# Binding a tetratricopeptide repeat protein with a helical minibinder

Target, a tetratricopeptide repeat protein from Clostridium sporogenes (possibly a single domain): MHIKRTYIYIELLEKIIKIDESDEYLYEEIINGYILLKEFKKAIEYCNRYFEKFKKSEKPYLLIMKIYFINKNRTKFNKVLEKLKESNIILNKDSLNLIKFWLEGEI

Starting minibinder, 75 residues: PRSFAERLASAGDYPPLQRLLRALERGEPVDGFSDDEIDEPLEELRGVFATVIRESRDPAVIDEFKALVRKIARL

Computed backbone of the complex, before any changes:
């Protein structure tokens, strides 16, 4: 992983998102970039913005759960999973398998 | 007609950036580029992006920037 190149990539995406706030792909790429850099506070901040813009999307829930899985925080992971269940969003097969994978892993 | 990446690189008048952007736009491998031949043009691109985005509100230009940035992600 090229840390410097990853920061430049995120910076370019951040410049674009300021003028195109509705492109869901930009949120995903910025968040995954910050996760890769282990900048979890910034990743969570963008997850909150993503959730505010796309309230029917399961993706911000999965990204927050990924962060808490990496940080071995079972309590917050389960709280986010409960919120996802309460949202009544229908999850696709890949999303369900990812959650199962995390739950079977050691937190 | 010239590609967007070629127009962008020519506006900066910086041959290393022109070479990198042409390779990225054409999908050519960058295995022959040294780290400096990638990193120095990328640093310059940050400034060029800021200038163009500040001055442009054309959705087509924004879409071309998104396409270019996706190719940079593969570096």
């Amino acid at each position: 992983m090229h840390i410097k190149r990853t920061y430049i990539y995120i910076e370019l995406l951040e410049k674009i998102i300021k003028i195109d706030e509705s492109d869901e792909y930009l949120y995903e790429e910025i968040i995954n970039g910050y996760i890769l850099l282990k900048e979890f506070k910034k990743a969570i901040e963008y997850c909150n913005r993503y959730f505010e813009k796309f309230k029917k999307s399961e993706k911000p829930y999965l990204l927050i759960m990924k962060i808490y899985f990496i940080n071995k925080n079972r309590t917050k992971f389960n709280k986010v999973l409960e919120k996802l269940k309460e949202s009544n969003i229908i999850l696709n097969k890949d999303s369900l398998n990812l959650i199962k994978f995390w739950l079977e892993g050691e937190i | 007609p010239r590609s967007f990446a070629e127009r962008l690189a020519s506006a900066g008048d910086y041959p290393p950036l022109q070479r990198l952007l042409r390779a990225l736009e054409r999908g050519e491998p960058v295995d022959g580029f040294s780290d400096d031949e990638i990193d120095e043009p990328l640093e310059e691109l940050r400034g060029v992006f800021a200038t163009v985005i500040r001055e442009s509100r054309d959705p087509a230009v924004i879409d071309e920037f998104k396409a270019l940035v996706r190719k940079i992600a593969r570096l």

The site was largely helical. At its centre lay the target's nonpolar Ile8, Leu12, Ile16 and Ile19, with Tyr9 and Tyr25 alongside. Basic Lys4 and Arg5 stood at one end, acidic Asp20 and Asp23 at the other, and Glu11 and Lys15 along one flank. The binder covered this surface with its third and fourth helices.

All structures described here, and all gains, losses and ties in binding, were computed rather than measured. Each design was made from, and compared with, the best one so far, called the template.

## Design 1: R46A, I62L and K66R

The binder's Arg46 lay against the target's Ile8 and paired with Glu11. Its Ile62 touched Ile19, and its Lys66 rested on Ile16 while bridging Asp20 and Asp23. The predicted affinity with these replacements trailed that of the template.

Leu62 and Arg66 kept their predecessors' partners. Ala46 touched the target's Glu11 and Leu12 but formed no salt bridge, and the binder's Phe49 left Leu12. Thinner coverage by helix 3 may have been responsible, although no replacement was isolated.

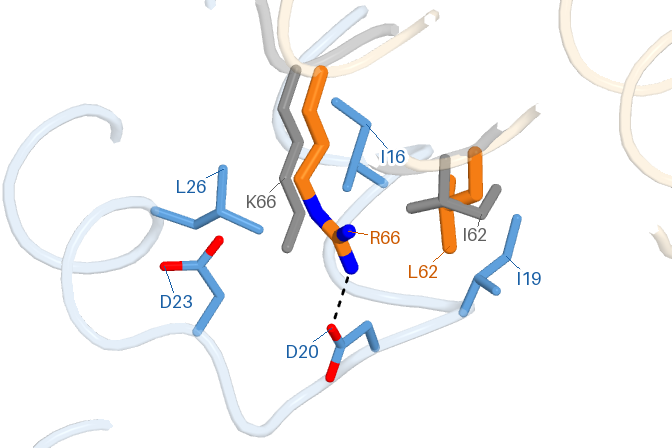
K66R and I62L near the target's Ile16, Ile19, Asp20 and Asp23, with old side chains gray, new ones orange and target residues blue. Only one of the repeated predictions is pictured each time, with dashes for its possible hydrogen bonds; the description keeps to bonds found in a majority of the models.

## Design 2: F49H and I62E

The binder's Phe49 and Ile62 covered the target's Leu12 and Ile19, respectively. Replacing them appeared severely detrimental to predicted binding.

No reliable complex emerged. Both replacements brought polar groups to a nonpolar surface, where shedding water would probably cost more than it returned.

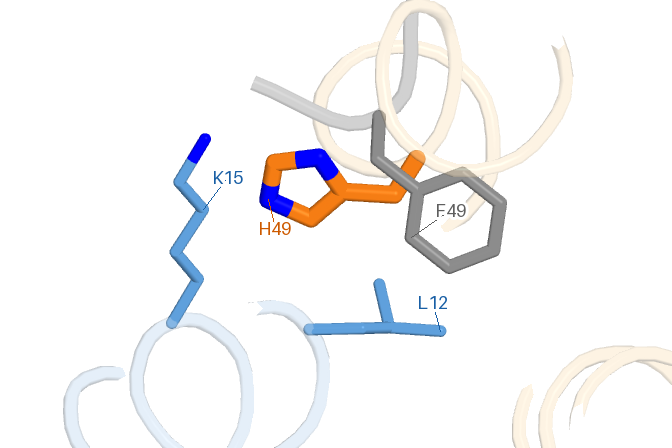
F49H beside the target's Leu12 and Lys15.

## Design 3: E43L

The binder's Glu43 touched the target's Ile8 and formed a salt bridge with Lys4. The E43L form was predicted to perform better than the template.

Leu43 kept the Ile8 contact, while the binder's Glu40 took over the pairing with Lys4. Leucine probably made a more suitable neighbour for isoleucine than a carboxylate had. This design became the template.

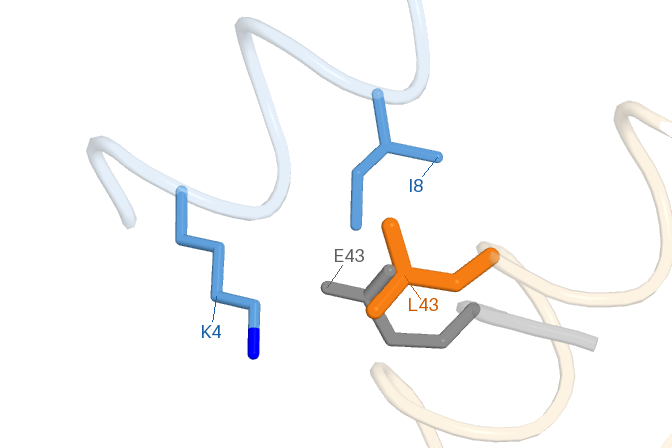
E43L with the target's Lys4 and Ile8.

## Design 4: L43V, R70S and L75D

The binder's Leu43 sat on the target's Ile8, Arg70 lay against Tyr25 and hydrogen-bonded to it, and Leu75 grazed Arg5. The model estimated that the replacements greatly diminished binding.

The binder could not be placed with confidence. Valine and serine may have been too short to reach the old partners, and valine also favors helices less than leucine does, but the individual effects were unresolved.

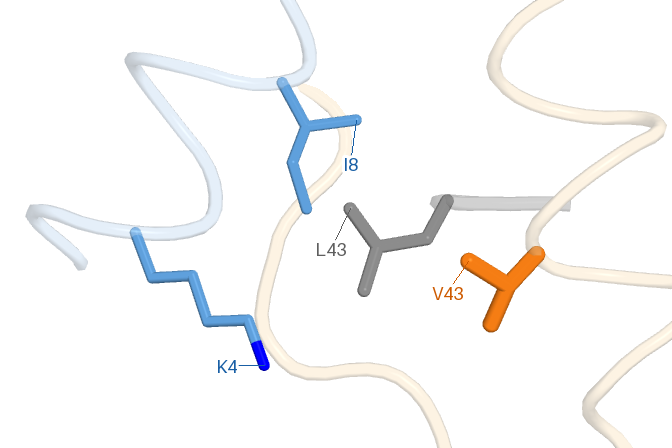
L43V, superposed on the template's pose, near the target's Lys4 and Ile8.

## Design 5: I53T

The binder's Ile53 leaned on the target's Ile19. The computed affinity conferred by I53T roughly equalled that of the template, which was retained.

Thr53 still touched Ile19, and the binder's Phe49 shifted from Leu12 to Lys15 and Ile19. Threonine, branched like isoleucine, apparently preserved enough of the packing.

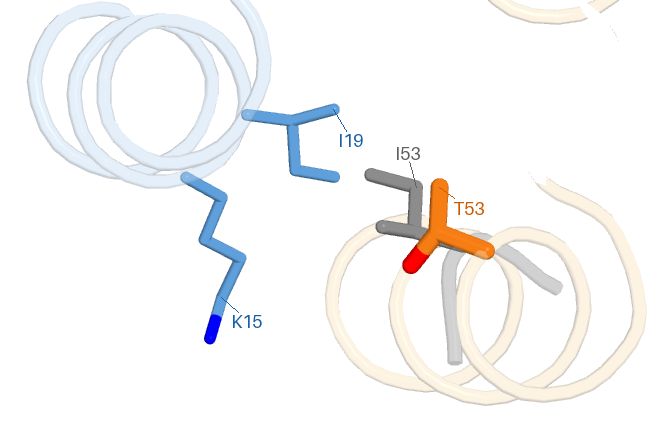
I53T near the target's Lys15 and Ile19.

## Design 6: K66E

The binder's Lys66 lay across the target's Ile16 and paired with Asp20 and Asp23. K66E appeared highly detrimental to predicted binding.

The model found no dependable pose. Reversing the charge presumably turned attraction to the aspartates into repulsion, and this replacement alone was enough to cause the loss.

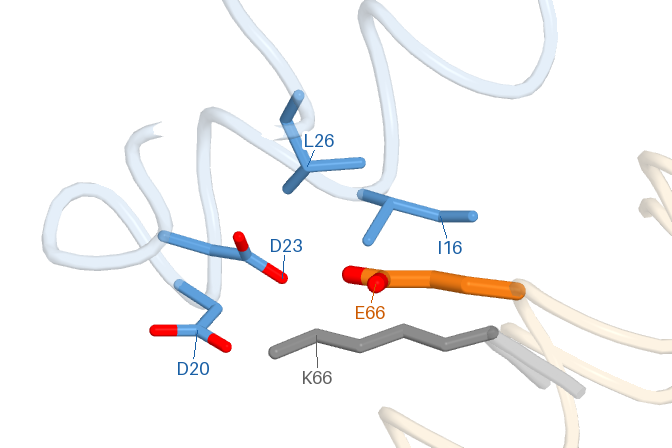
K66E with the target's Ile16, Asp20, Asp23 and Leu26.

## Design 7: I38A and D39N

The binder's Ile38 rested on the target's Arg5, while Asp39 paired with that arginine and touched Lys4. The doubly replaced form outperformed the template in the prediction.

Ala38 only brushed Arg5, and Asn39 settled against Ile8. The binder's Leu42 and Leu45 gained contact with Leu12, although Glu40 lost its bridge to Lys4. Better burial of Leu12 may have outweighed the lost ion pairs. Both replacements passed into the new template.

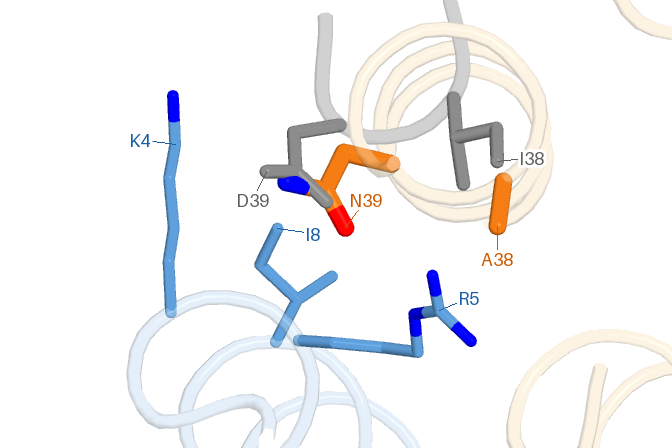
D39N and I38A beside the target's Lys4, Arg5 and Ile8.

## Design 8: F4L, S10R and A38I

The binder's Phe4 and Ser10, in helix 1, had no persistent contact with the target, and Ala38 scarcely reached its Arg5. The model estimated that this combination sharply reduced binding.

Ile38 packed against Arg5 and new polar contacts formed, but the binder's Leu42 left Leu12 and its Phe49 left Ile19. These contacts did not readily explain so large a loss. The helix 1 replacements may have disturbed the binder's own fold.

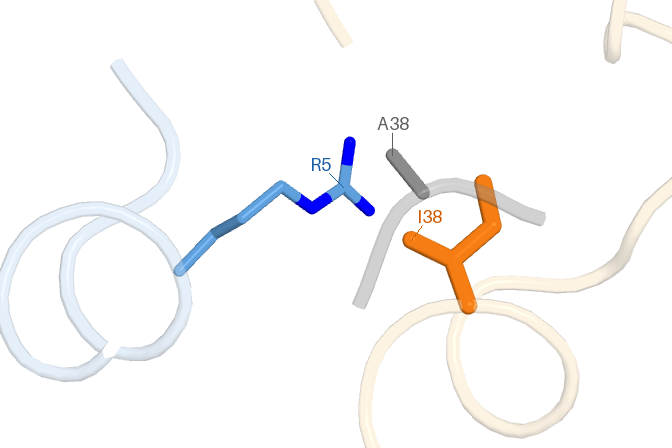
A38I next to the target's Arg5.

## Design 9: R46L, E55A and R74A

The binder's Arg46 paired with the target's Glu11 and touched Leu12. Glu55 had no regular partner on the target, whereas Arg74 hydrogen-bonded to Tyr25 and paired with Glu29. Predicted affinity fell far below that of the template.

No trustworthy pose was obtained. The design had removed the side chains that paired with both Glu11 and Glu29, but the loss could not be assigned to any one replacement.

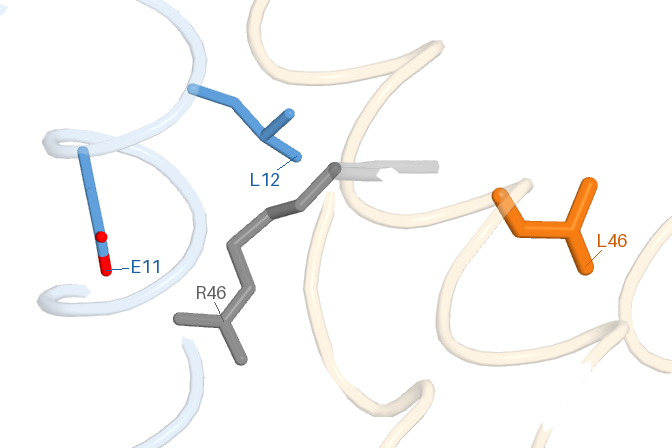
R46L, superposed on the template's pose, with the target's Glu11 and Leu12.

## Design 10: R46Y and I62Y

The binder's Arg46 spanned the target's Glu11 and Leu12, and Ile62 met Ile19. The tyrosines appeared very damaging to modelled binding.

The arrangement of the complex became uncertain. A broad, rigid ring at either position may have kept the helices from seating closely.

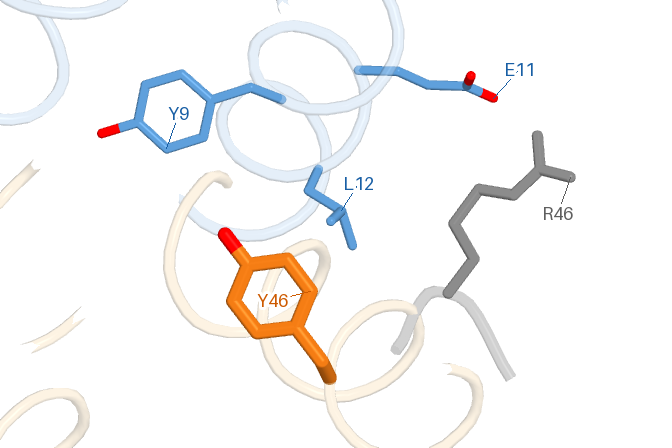
R46Y, superposed on the template's pose, near the target's Tyr9, Glu11 and Leu12.

## Design 11: N39L, R57W and K66H

The binder's Asn39 touched the target's Ile8, and Arg57, in a loop, touched Ile19. Lys66 contacted Ile16 and Leu26 while bridging Asp20 and Asp23. This form was computed to perform far worse than the template.

It had no well-defined pose. Histidine, shorter than lysine and mostly uncharged, would probably serve the aspartates poorly, in keeping with K66E, though the other replacements may have contributed.

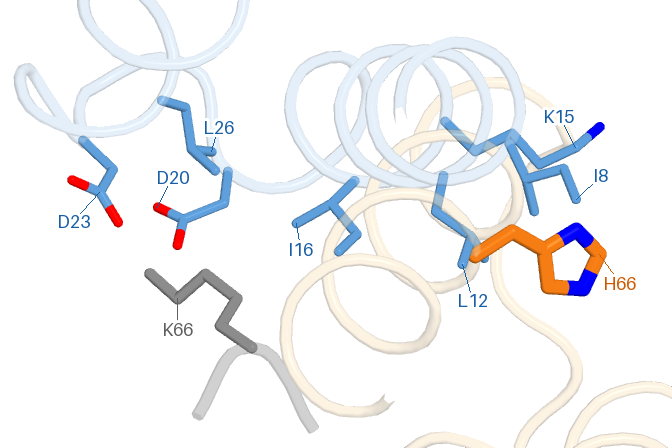
K66H, superposed on the template's pose, with target residues including Ile16, Asp20, Asp23 and Leu26.

## Design 12: L43N, F49M and R70S

The binder's Leu43 covered the target's Ile8, Phe49 lay over Lys15, Ile16 and Ile19, and Arg70 rested on Tyr25. The model estimated a steep decline in binding.

Placement was again unreliable. A polar amide beside Ile8, the missing aromatic ring and the shortened reach toward Tyr25 were all plausible causes.

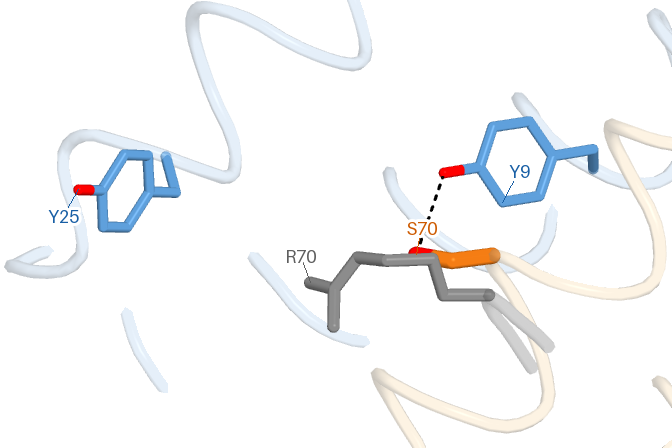
R70S near the target's Tyr9 and Tyr25.

## Design 13: S34Q and N39E

The binder's Ser34 lightly touched the target's Arg5, and Asn39 lay against Ile8. The expected affinity of this design lagged far behind the template's.

Neither new residue held a lasting contact, and the binder's Asp35 lost its salt bridge to Arg5. This end of helix 3 seemed to have disengaged, despite the added negative charge that might have attracted the arginine.

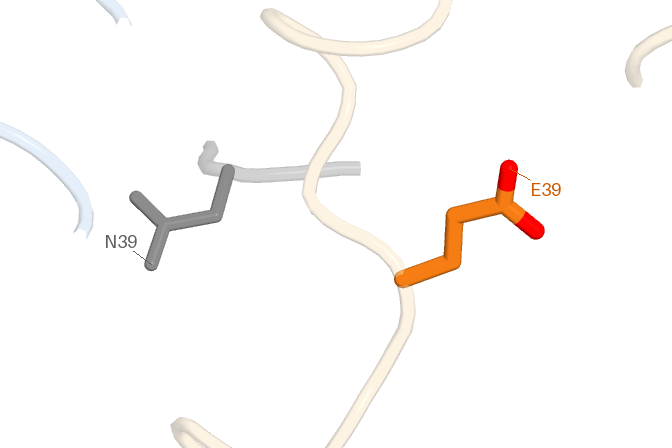
N39E, with the earlier binder superposed on the new pose and no target residue close enough to be drawn.

## Design 14: E28A and A38R

The binder's Glu28 made no steady contact with the target, and Ala38 just reached its Arg5. The replacements appeared beneficial to predicted binding.

Ala28 remained out of contact. Arg38 formed a backbone hydrogen bond with Arg5, despite bringing like charges together. The binder's Asn39 and Ile72 also gained hydrogen bonds to Arg5, the latter involving backbone, while Asp35 lost its bridge. These bonds may have offset the repulsion, although the effect of E28A was not separated. This design became the template.

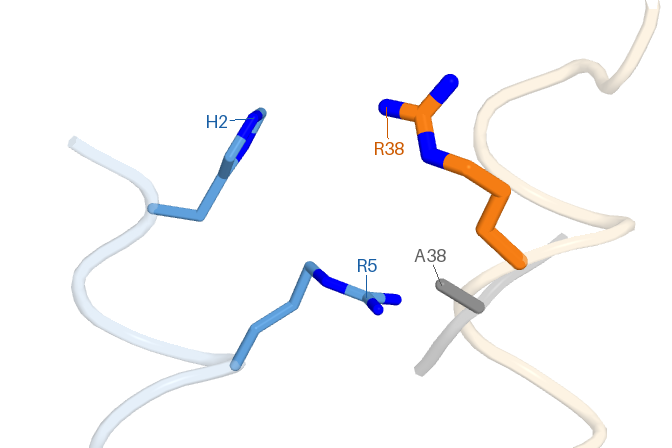
A38R beside the target's His2 and Arg5.

## Design 15: R38I, R46L and V61D

The binder's Arg38 hydrogen-bonded to the target's like-charged Arg5, Arg46 paired with Glu11 and touched Leu12, and Val61 had no consistent target contact. This form was predicted to perform better than the template, and succeeded it.

Ile38 packed on Arg5, Leu46 lay against Glu11, Leu12 and Lys15, and Asp61 stayed clear of the target. The binder's Asn39 exchanged Arg5 for Ile8, Phe65 gained Leu12, and Arg70 gained Tyr9. Relief of repulsion and broader packing probably helped. Ile38 and Leu46 had each appeared in a much weaker design, so those earlier losses likely reflected the accompanying replacements or a different background.

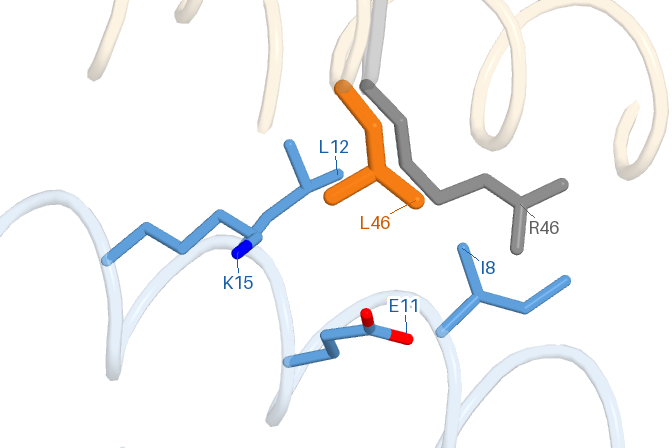
R46L with the target's Ile8, Glu11, Leu12 and Lys15.

## Design 16: P59Q, V69I and L75I

The binder's Pro59 had no stable target contact, Val69 packed on the target's Tyr9 and Leu12, and Leu75 grazed Arg5. The model estimated that binding was essentially unchanged, and the template stood.

Both isoleucines kept the old partners, and Gln59 only skimmed Asp20. The replacements apparently added little useful surface.

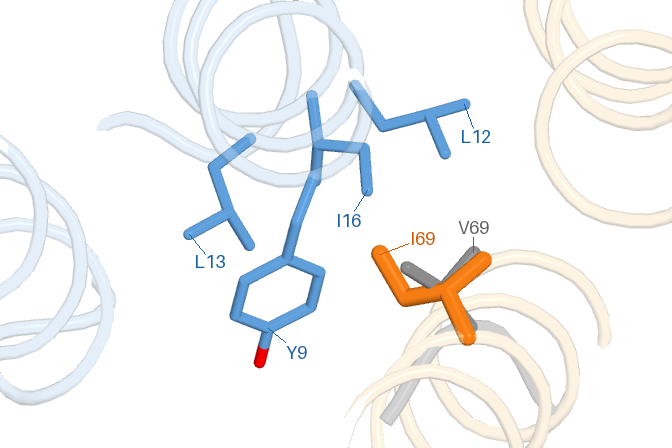
V69I among the target's Tyr9, Leu12, Leu13 and Ile16.

## The final design

Design 15 was the best overall, with a confidently modelled interface and far better predicted binding than the start. It carried E28A, D39N, E43L, R46L and V61D, and position 38 had returned to isoleucine.

Final sequence: PRSFAERLASAGDYPPLQRLLRALERGAPVDGFSDDEINEPLLELLGVFATVIRESRDPADIDEFKALVRKIARL

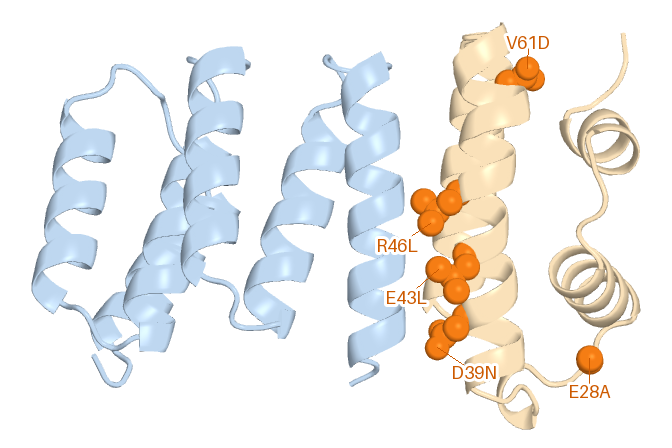
The final complex, with the target pale blue, the binder pale orange and side chains that differ from the start shown as orange spheres.

## What the target wanted

The predictions favored a nonpolar centre. The binder's Leu43 covered the target's Ile8, assisted by neutral Asn39. Its Leu42, Leu45, Leu46, Phe65 and Val69 surrounded Leu12, and Phe49 and Ile62 covered the stretch from Lys15 to Ile19. Positions 53 and 69 tolerated similarly branched side chains.

At the acidic rim, the predictions favored long, positive side chains: Lys66 for the target's Asp20 and Asp23, and Arg70 and Arg74 for Glu29. Side-chain salt bridges to Lys4, Arg5 and Glu11 were dispensable in the final model, where Ile38 simply packed against Arg5.

The clearest thing to avoid was a negative charge at binder position 66. Polar replacements at 49 and 62, tyrosines at 46 and 62, shorter side chains at 43, 70 and 74, and glutamate at 39 also accompanied large predicted losses, though only in combination with other replacements.